Fitting an antibody to a charged helical face of acylphosphatase

A protein surface that mixes oily and charged side chains poses an awkward chemical problem. Covering the nonpolar groups releases water favorably, but covering a charge is costly unless it receives a partner. Our target, an acylphosphatase from Bacillaceae, presents such a surface: two helices and their adjoining loops, with leucines and tyrosines among lysines and glutamates. The binder is an antibody Fv. All the structures and binding outcomes here are computed predictions, not measured results.

The target sequence: METKRLLVFGNTQGVGFRKYTRKVAYLYNIAGWVQNKPDGSVEIVAQGSSEMMELFIEKVKKGPKKAIVSKVNVLSVNCNKNYKAFKILRK

The starting design: VH: EVQLQQSGPELVKPGASVKVSCKASGYSFSNSKIYWVKQNHGESLEWIAYINVRFDTEFYNQKFQGKATVTLDKSSSTAFMHLNSLTSEDSAVYYCARIPGRKNFWGQGTLVTVSA VL: QAVVTQESALTTSPGETVTLTCRSSTGAIDAATTANWVQEKPDHLFSGLIGVAGRRTPGVPARFSGSLTGDKAVLTITGAQTEDEAIYFCALIYYNHAVFGGGTKLTVL

Here is the predicted structure of the unmutated complex.
Amino acid sequence: METKRLLVFGNTQGVGFRKYTRKVAYLYNIAGWVQNKPDGSVEIVAQGSSEMMELFIEKVKKGPKKAIVSKVNVLSVNCNKNYKAFKILRK
Amino acid sequence: EVQLQQSGPELVKPGASVKVSCKASGYSFSNSKIYWVKQNHGESLEWIAYINVRFDTEFYNQKFQGKATVTLDKSSSTAFMHLNSLTSEDSAVYYCARIPGRKNFWGQGTLVTVSA
Amino acid sequence: QAVVTQESALTTSPGETVTLTCRSSTGAIDAATTANWVQEKPDHLFSGLIGVAGRRTPGVPARFSGSLTGDKAVLTITGAQTEDEAIYFCALIYYNHAVFGGGTKLTVL
């Protein structure tokens, strides 16, 4: 189990990105959350196996059909929290 | 290695219920998705339901709503599918499968025969 | 509910490349969907061939490859062998459901 923080840049808000991310997270058994940032980026905290994490990140880099993903920053984080779902955070 | 071992064949009368078990070994059960599939007489496959062990959530094919119920016993690494109110239309081979499909990720099948 | 369509039967010869296709009745297959390919041999012997992200299941020969593009999933067998004679099912896996195709019977002559 590993935890990663992703910062997603591009045309990523208002295009169904958060719903897409949750679907992909459930598909690859990733827990955590996704939220829109005030600067226009999308922030994701993802927790899962290394194999599924790689696949999840690939899908995040692609994004939903209407999104344009220009950059994804991936950070490993130390996390003592065990997430049990994947949530869309609002404000 | 991952194995899915299913319970043995069932011969039952119309109106009865059966409970098919699917025991996982060789991989973390807590991070699994278990799919249940019906193989009809014409060799076609129908998805019945799946259960996500990590999120403790299940999804059903609408066709099987009310017919099938899927449950877990995490302590024994076992998934269950309960079929109720059986009719001859329910006679089939039932499989559990772990997705994504890796070699040997399908159970061996459980034959359910409903006969008067 | 979506219907997944496959060729009912295909015939090929040893050494040839054959493609099996899998289409959803609801049109394009979105990026949050995976396509799985499963081989059924006699006596209900199911073996997963292609799984998550088009990856071969460990132990599956390199001649099998999968792709998922636009409105279809494709299984390619490059250099078919007589032992590849089987029924091939595709399954489209969504976050909240799955749909199986009707299966393609492949004959290798």
């Amino acid at each position: 189990m590993e935890t990663k923080r992703l910062l997603v840049f591009g045309n990523t808000q208002g295009v169904g990105f958060r719903k897409y991310t949750r679907k992909v997270a459930y598909l690859y058994n990733i827990a955590g959350w996704v939220q829109n940032k005030p600067d226009g980026s999308v922030e994701i905290v993802a927790q899962g196996s290394s194999e599924m994490m790689e696949l999840f990140i690939e899908k995040v880099k692609k994004g939903p059909k209407k999104a344009i993903v220009s950059k994804v920053n991936v950070l490993s984080v130390n996390c003592n929290k065990n997430y049990k779902a994947f949530k869309i955070l609002r404000k | 290695e991952v194995q899915l071992q299913q319970s043995g064949p069932e011969l039952v009368k119309p109106g009865a219920s059966v409970k098919v078990s699917c025991k996982a070994s060789g991989y973390s059960f807590s991070n699994s998705k278990i799919y249940w599939v019906k193989q009809n007489h014409g060799e076609s496959l129908e998805w019945i339901a799946y259960i996500n062990v990590r999120f403790d959530t299940e999804f059903y094919n609408q066709k099987f709503q009310g017919k099938a119920t899927v449950t877990l016993d995490k302590s024994s690494s076992t998934a269950f599918m309960h079929l109720n109110s059986l009719t001859s239309e329910d006679s089939a081979v039932y499989y559990c499968a772990r997705i994504p499909g890796r070699k040997n990720f399908w159970g061996q099948g459980t034959l359910v025969t409903v006969s008067a | 509910q979506a219907v997944v369509t496959q060729e009912s039967a295909l015939t090929t010869s040893p050494g040839e490349t054959v493609t099996l296709t899998c289409r959803s009745s609801t049109g394009a297959i979105d990026a949050a969907t995976t396509a799985n390919w499963v081989q059924e041999k006699p006596d209900h012997l199911f073996s997963g061939l292609i799984g998550v992200a088009g990856r071969r299941t460990p132990g599956v020969p390199a001649r099998f490859s999968g792709s998922l593009t636009g409105d279809k999933a494709v299984l390619t067998i490059t250099g078919a062998q007589t032992e590849d004679e089987a029924i091939y099912f595709c399954a489209l896996i969504y976050y909240n459901h799955a749909v199986f195709g009707g299966g393609t019977k492949l004959t290798v002559l």

Binder residues are marked HC for the heavy chain or LC for the light chain, and unmarked residues belong to the target. Numbering is sequential along each chain and follows no antibody scheme. Each mutant is made from, and compared with, the best design so far, called the reference.

At the start, HC Asn31 and HC Arg54 hydrogen-bond to Asn29, HC Lys33 reaches the backbone of Tyr26 and Leu27, and HC Arg102 pairs with Glu51. LC Tyr95 rests against Lys23 and Tyr26, while LC Val52 lies on Tyr28 and Leu55.

The first mutant changes LC threonine 34 to aspartate, and it is superior by the score. The threonine, in CDR-L1, leans on Leu27. The aspartate instead packs against Tyr28, hydrogen-bonds to it and forms a salt bridge with Lys59. Nearby, the LC Thr33 backbone gains a hydrogen bond to Lys59, and LC Arg55 pairs with Glu54. A carboxylate probably suits this spot because both a hydrogen-bond donor and a positive charge are within reach. This mutant becomes the reference.

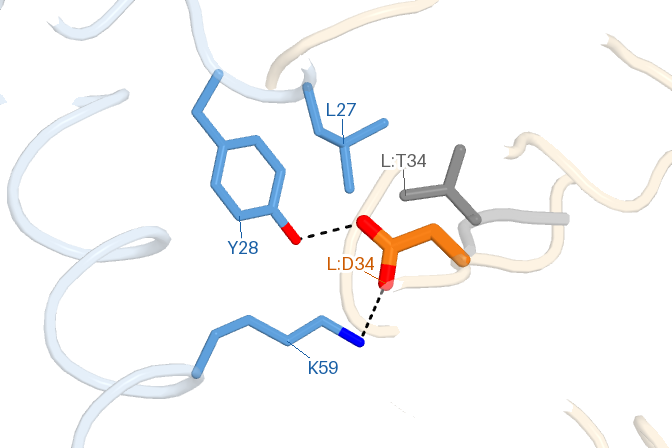
LC threonine 34 to aspartate beside Leu27, Tyr28 and Lys59, with the old side chain gray, the new one orange and target residues blue. In every panel, a dashed line is a polar contact in that particular model; the description keeps to bonds found in a majority of the models.

Changing LC alanine 31 to serine leaves the score essentially level. This CDR-L1 position keeps its backbone hydrogen bond to Lys59, and serine adds contact with Lys62 and a hydrogen bond to the Gly63 backbone. An exposed hydrogen bond may simply replace one made to water, with little net gain. The reference stands.

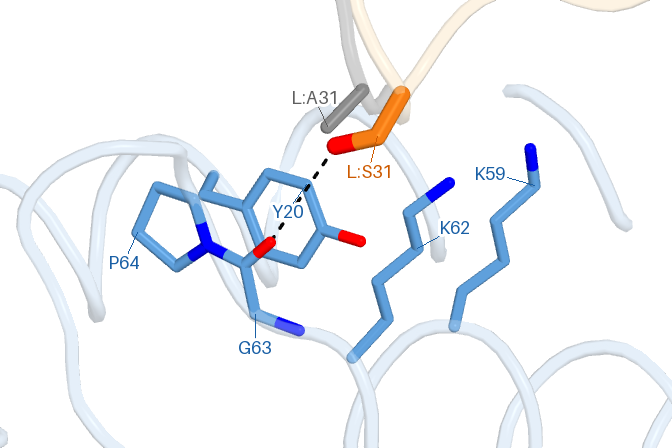
LC alanine 31 to serine, with Tyr20, Lys59, Lys62 and Gly63.

A mutant combining HC serine 32 to asparagine, HC asparagine 52 to threonine and LC aspartate 30 to tyrosine is disfavored by the calculation. HC Asn32 finds no lasting partner, and HC Thr52 preserves the hydrogen bond to Asn29. LC Tyr30 spreads over Lys62, Pro64 and Lys65 and bonds to the backbone there, whereas the aspartate only grazed Lys23. However, LC Asp34 loses its salt bridge to Lys59. That loss may outweigh the added surface, though we cannot assign blame to one edit.

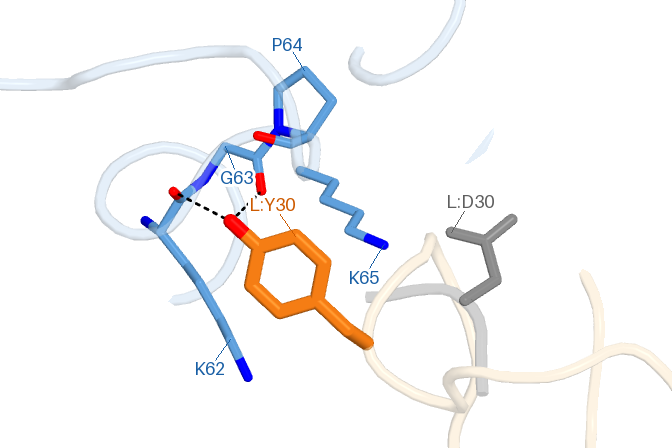
LC aspartate 30 to tyrosine near Lys62, Gly63, Pro64 and Lys65, with the old binder laid onto the new pose.

Next come HC phenylalanine 55 to leucine, HC glycine 101 to alanine and LC alanine 31 to histidine, which together are favored by the calculation. In CDR-H2, leucine keeps the phenylalanine's contacts with Tyr26, Asn29, Ala31 and Ala85 but lets go of Lys84. HC Ala101 makes no persistent contact, where glycine made only faint ones. LC His31 retains the backbone bond to Lys59, bonds to the Gly63 backbone and lays its ring against Tyr20, Lys62 and Lys65. That broader packing is a plausible contributor, but the credit belongs to the group. All three edits enter the reference.

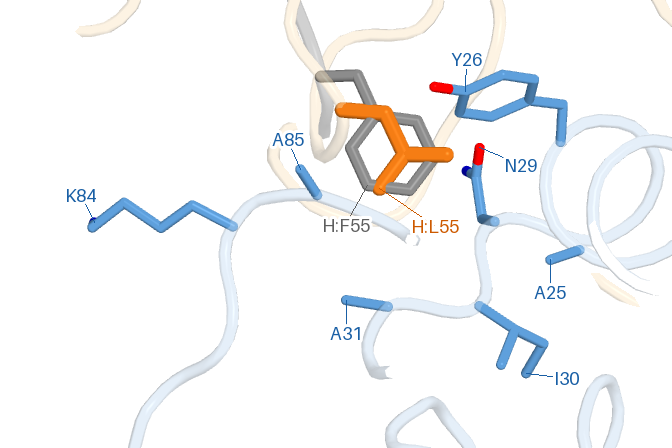
HC phenylalanine 55 to leucine, with Tyr26, Asn29, Ala31, Lys84 and Ala85.

With LC tyrosine 94 to aspartate, the calculation shows no real preference. Either side chain at this CDR-L3 position merely brushes Leu27, which may explain why so drastic a change in chemistry matters so little. The tyrosine stays.

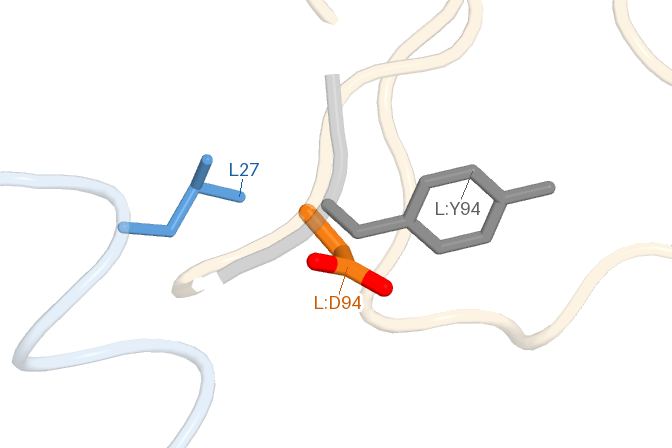
LC tyrosine 94 to aspartate, near Leu27.

One position along, LC tyrosine 95 to glycine is far inferior by the score. The ring lies against Lys23 and Tyr26, and glycine leaves only glancing contact. An aromatic ring can cover both a lysine's hydrocarbon stem and another ring, so its removal probably uncovers valuable surface. A new salt bridge from LC Asp30 to Lys23 does not make up the difference.

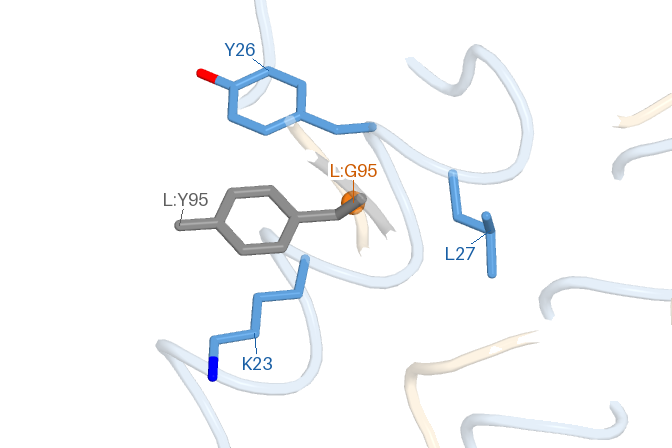
LC tyrosine 95 to glycine, with Lys23, Tyr26 and Leu27.

Taken together, HC lysine 33 to proline, LC tyrosine 94 to tryptophan and LC tyrosine 95 to histidine are disfavored by the calculation. Proline cannot donate the hydrogen bond that the lysine makes to the Leu27 backbone. LC Trp94 remains peripheral, and the smaller LC His95 reaches Lys23 but no longer packs against Tyr26. LC Asp34 also loses its packing with Tyr28 and its salt bridge to Lys59. Any of these losses could contribute.

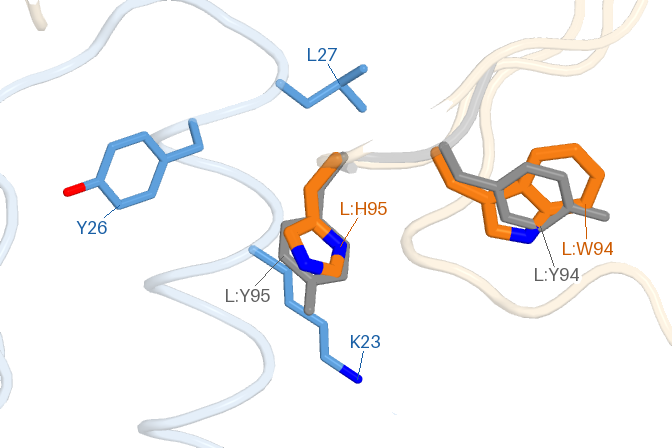
LC tyrosine 95 to histidine and LC tyrosine 94 to tryptophan, with Lys23, Tyr26 and Leu27.

The edit HC serine 32 to tyrosine gives a mutant superior by the score. Serine in this CDR-H1 position scarcely reaches Asn29. Tyrosine extends to Glu51 and Met52, packing against both and hydrogen-bonding to the glutamate. Neighboring contacts grow too, with the HC Ser30 backbone bonding to Asn29 and HC Asn31 settling against Ser49. Reach seems to matter, since the shorter asparagine tried earlier found no stable partner. The tyrosine is carried into the reference.

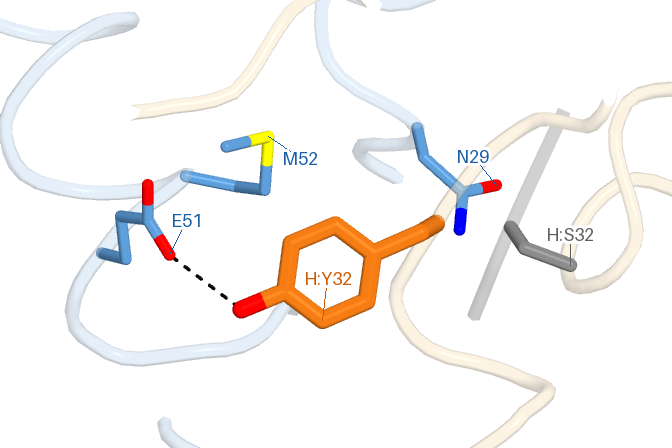
HC serine 32 to tyrosine, with Asn29, Glu51 and Met52.

The combination of HC lysine 33 to methionine, LC isoleucine 93 to arginine and LC tyrosine 95 to glycine is strongly disfavored by the calculation. Methionine touches Asn29 but gives up the lysine's hydrogen bonds to the Tyr26 and Leu27 backbone. LC Arg93 keeps the isoleucine's contact with Leu27 and adds a bond to its backbone. The LC Tyr95 ring is gone again, and since that edit is harmful alone, the other two are hard to judge.

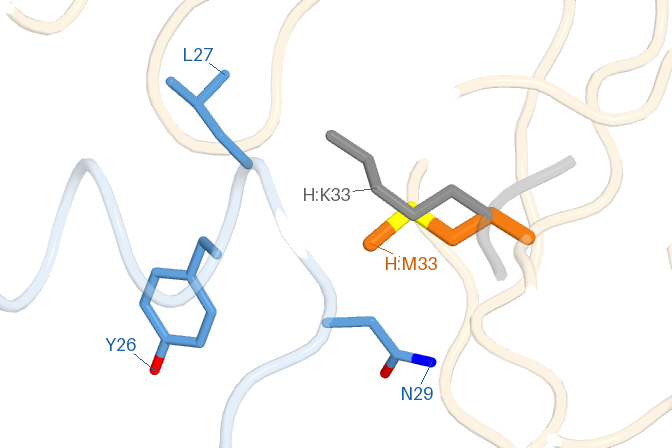
HC lysine 33 to methionine, with Tyr26, Leu27 and Asn29.

Made by itself on the present reference, LC tyrosine 95 to glycine is inferior by the score, though less severely than before. The packing against Lys23 and Tyr26 again fades. LC Asp30 pairs with Lys23 and LC Ala32 moves against it, but these contacts appear to be an incomplete substitute for the ring.

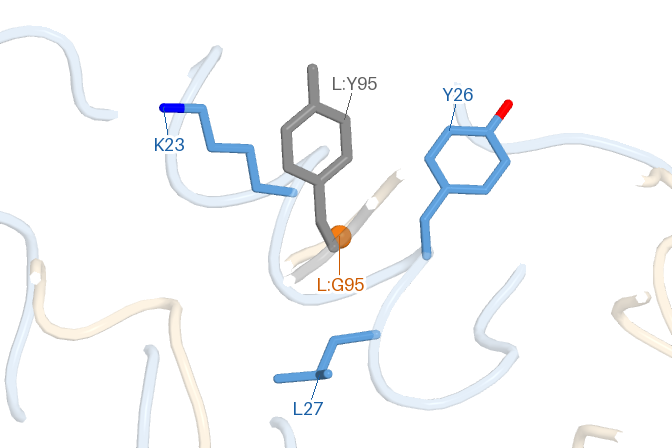
LC tyrosine 95 to glycine, beside Lys23, Tyr26 and Leu27.

Repeating LC tyrosine 94 to aspartate on this reference makes no appreciable difference to the score. Both residues still only skim Leu27. Two adjacent tyrosines can evidently play very different roles.

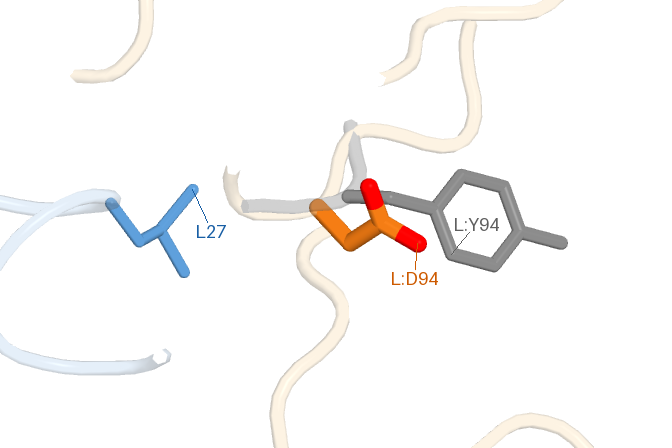
LC tyrosine 94 to aspartate, beside Leu27.

A mutant carrying HC proline 100 to isoleucine, LC isoleucine 93 to arginine and LC asparagine 96 to threonine is far inferior by the score. The CDR-H3 proline sits against Leu27 and Tyr28, while its replacement only grazes Met52. LC Arg93 largely loses contact with Leu27, and LC position 96 stays off the target. HC Tyr32 also loses its hydrogen bond to Glu51. Uncovering Leu27 from both chains is a likely cost, and removing proline may alter the loop's shape, but the edits are not separated.

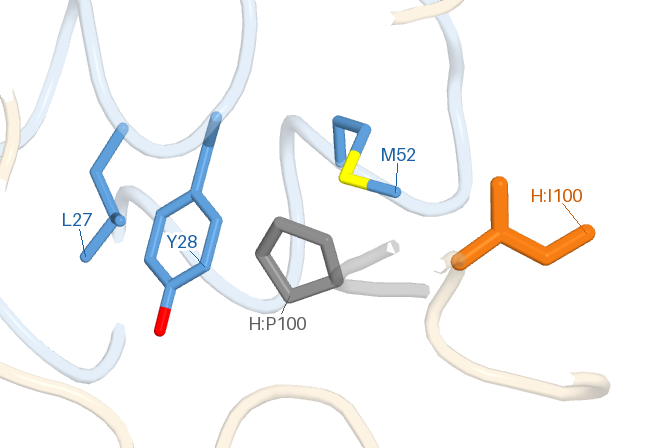
HC proline 100 to isoleucine, with Leu27, Tyr28 and Met52.

The calculation disfavors LC aspartate 30 to threonine. Both side chains make only marginal contact with Lys65, so the contacts do not explain the result. A longer-range attraction between aspartate and the nearby lysines is one possibility, consistent with the earlier mutant that put tyrosine here.

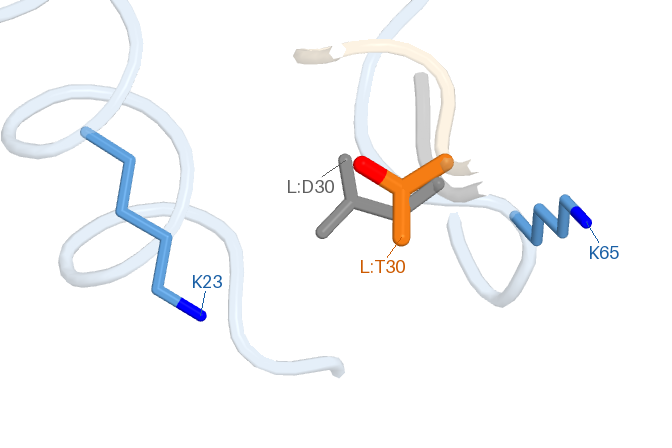
LC aspartate 30 to threonine, with Lys23 and Lys65.

For LC alanine 28 to aspartate, the score is about even. Alanine hardly reaches Lys65, and aspartate forms a salt bridge with it. At the edge of the site, water probably screens this pair and limits its value. The edit is not kept.

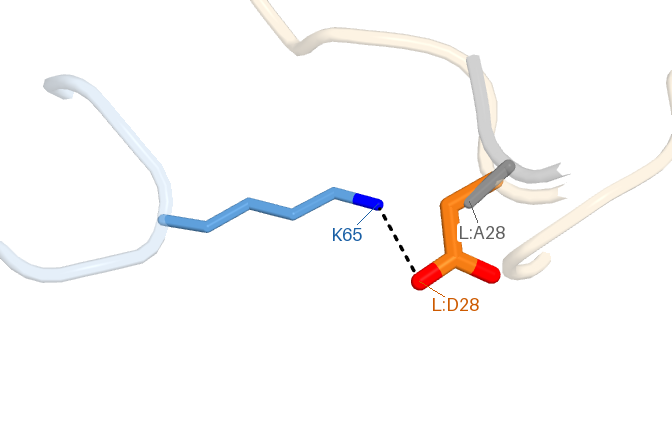
LC alanine 28 to aspartate, with Lys65.

Changing LC arginine 55 to phenylalanine is neither favored nor disfavored. This CDR-L2 arginine now pairs with Glu58, whereas phenylalanine makes no sustained contact. The salt bridge seems dispensable, although a new contact between HC Arg102 and Leu55 may offset its loss. The reference is unchanged.

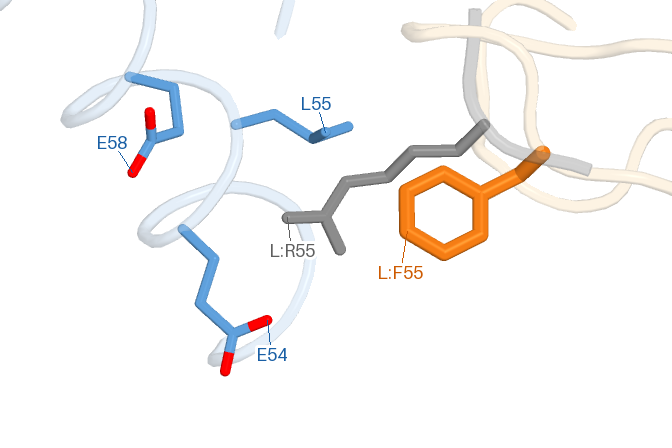
LC arginine 55 to phenylalanine, with Glu54, Leu55 and Glu58.

The mutant with HC leucine 55 to isoleucine roughly ties the reference. Both residues fit against Tyr26, Ala31 and Ala85, and isoleucine also touches Lys84. This patch appears to accept nonpolar side chains of differing shape, and leucine remains.

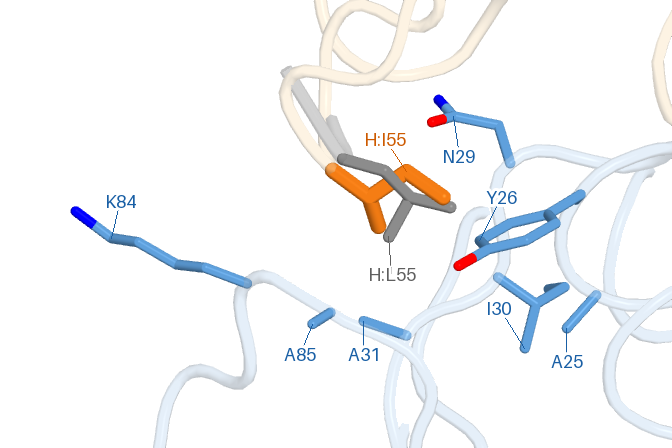
HC leucine 55 to isoleucine, with Tyr26, Ala31, Lys84 and Ala85.

The score is likewise indifferent to LC alanine 28 to serine. Serine turns a faint contact with Lys65 into a hydrogen bond. As with aspartate, engaging this lysine from the rim brings no predicted gain in binding.

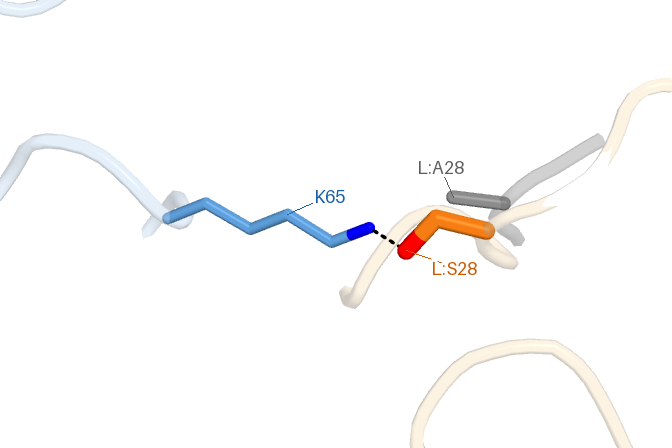
LC alanine 28 to serine, with Lys65.

Combining HC valine 53 to tyrosine, LC alanine 32 to tryptophan and LC arginine 55 to tyrosine gives a mutant inferior by the score. HC Tyr53 and LC Tyr55 find no lasting partners, and LC Trp32 packs against Tyr20 just as alanine does. The Glu58 salt bridge and the contact between HC Pro100 and Tyr28 disappear, but both also vanished without penalty with LC Phe55. The added bulk elsewhere may be responsible, though the contacts leave this unsettled.

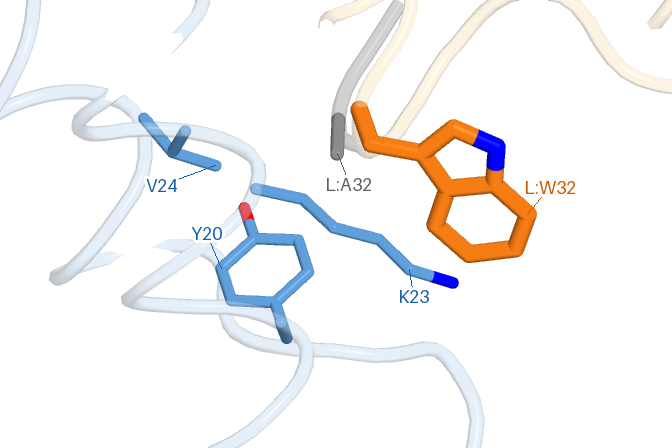
LC alanine 32 to tryptophan, with Tyr20, Lys23 and Val24.

The best design overall is therefore the reference carrying HC Tyr32, HC Leu55, HC Ala101, LC His31 and LC Asp34. It is far superior to the start by the score, and its interface is predicted with confidence.

Its sequence: VH: EVQLQQSGPELVKPGASVKVSCKASGYSFSNYKIYWVKQNHGESLEWIAYINVRLDTEFYNQKFQGKATVTLDKSSSTAFMHLNSLTSEDSAVYYCARIPARKNFWGQGTLVTVSA VL: QAVVTQESALTTSPGETVTLTCRSSTGAIDHATDANWVQEKPDHLFSGLIGVAGRRTPGVPARFSGSLTGDKAVLTITGAQTEDEAIYFCALIYYNHAVFGGGTKLTVL

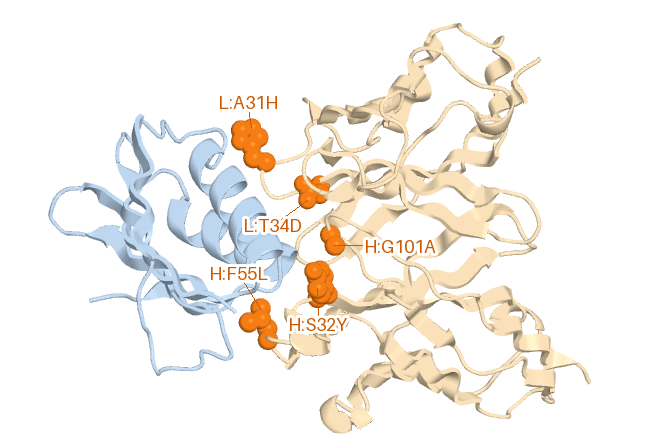
The whole final complex, with the target pale blue, the binder pale orange and side chains that differ from the start as orange spheres.

The predictions favor a binder that covers the helical face from Lys23 to Tyr28 and matches the polar groups beside it. The clearest preferences come from single edits: an aromatic ring at LC 95 against Lys23 and Tyr26, a carboxylate at LC 34 for Tyr28 and Lys59, and a long ring bearing a hydrogen-bond donor at HC 32 for Glu51 and Met52. Aspartate is also preferred at LC 30, for reasons less clear.

Less direct evidence, from grouped edits, supports a lysine at HC 33 to bond with the target backbone, proline at HC 100 and isoleucine at LC 93 over Leu27, and histidine at LC 31 among Tyr20, Lys62 and Lys65. HC 55 takes either leucine or isoleucine. The calculations advise against stripping the ring from LC 95, disturbing the cover over Leu27 or adding bulk that finds no new partner. They give little reward for extra polar contacts at the rim, and LC 28, LC 55 and LC 94 tolerate change without predicted benefit.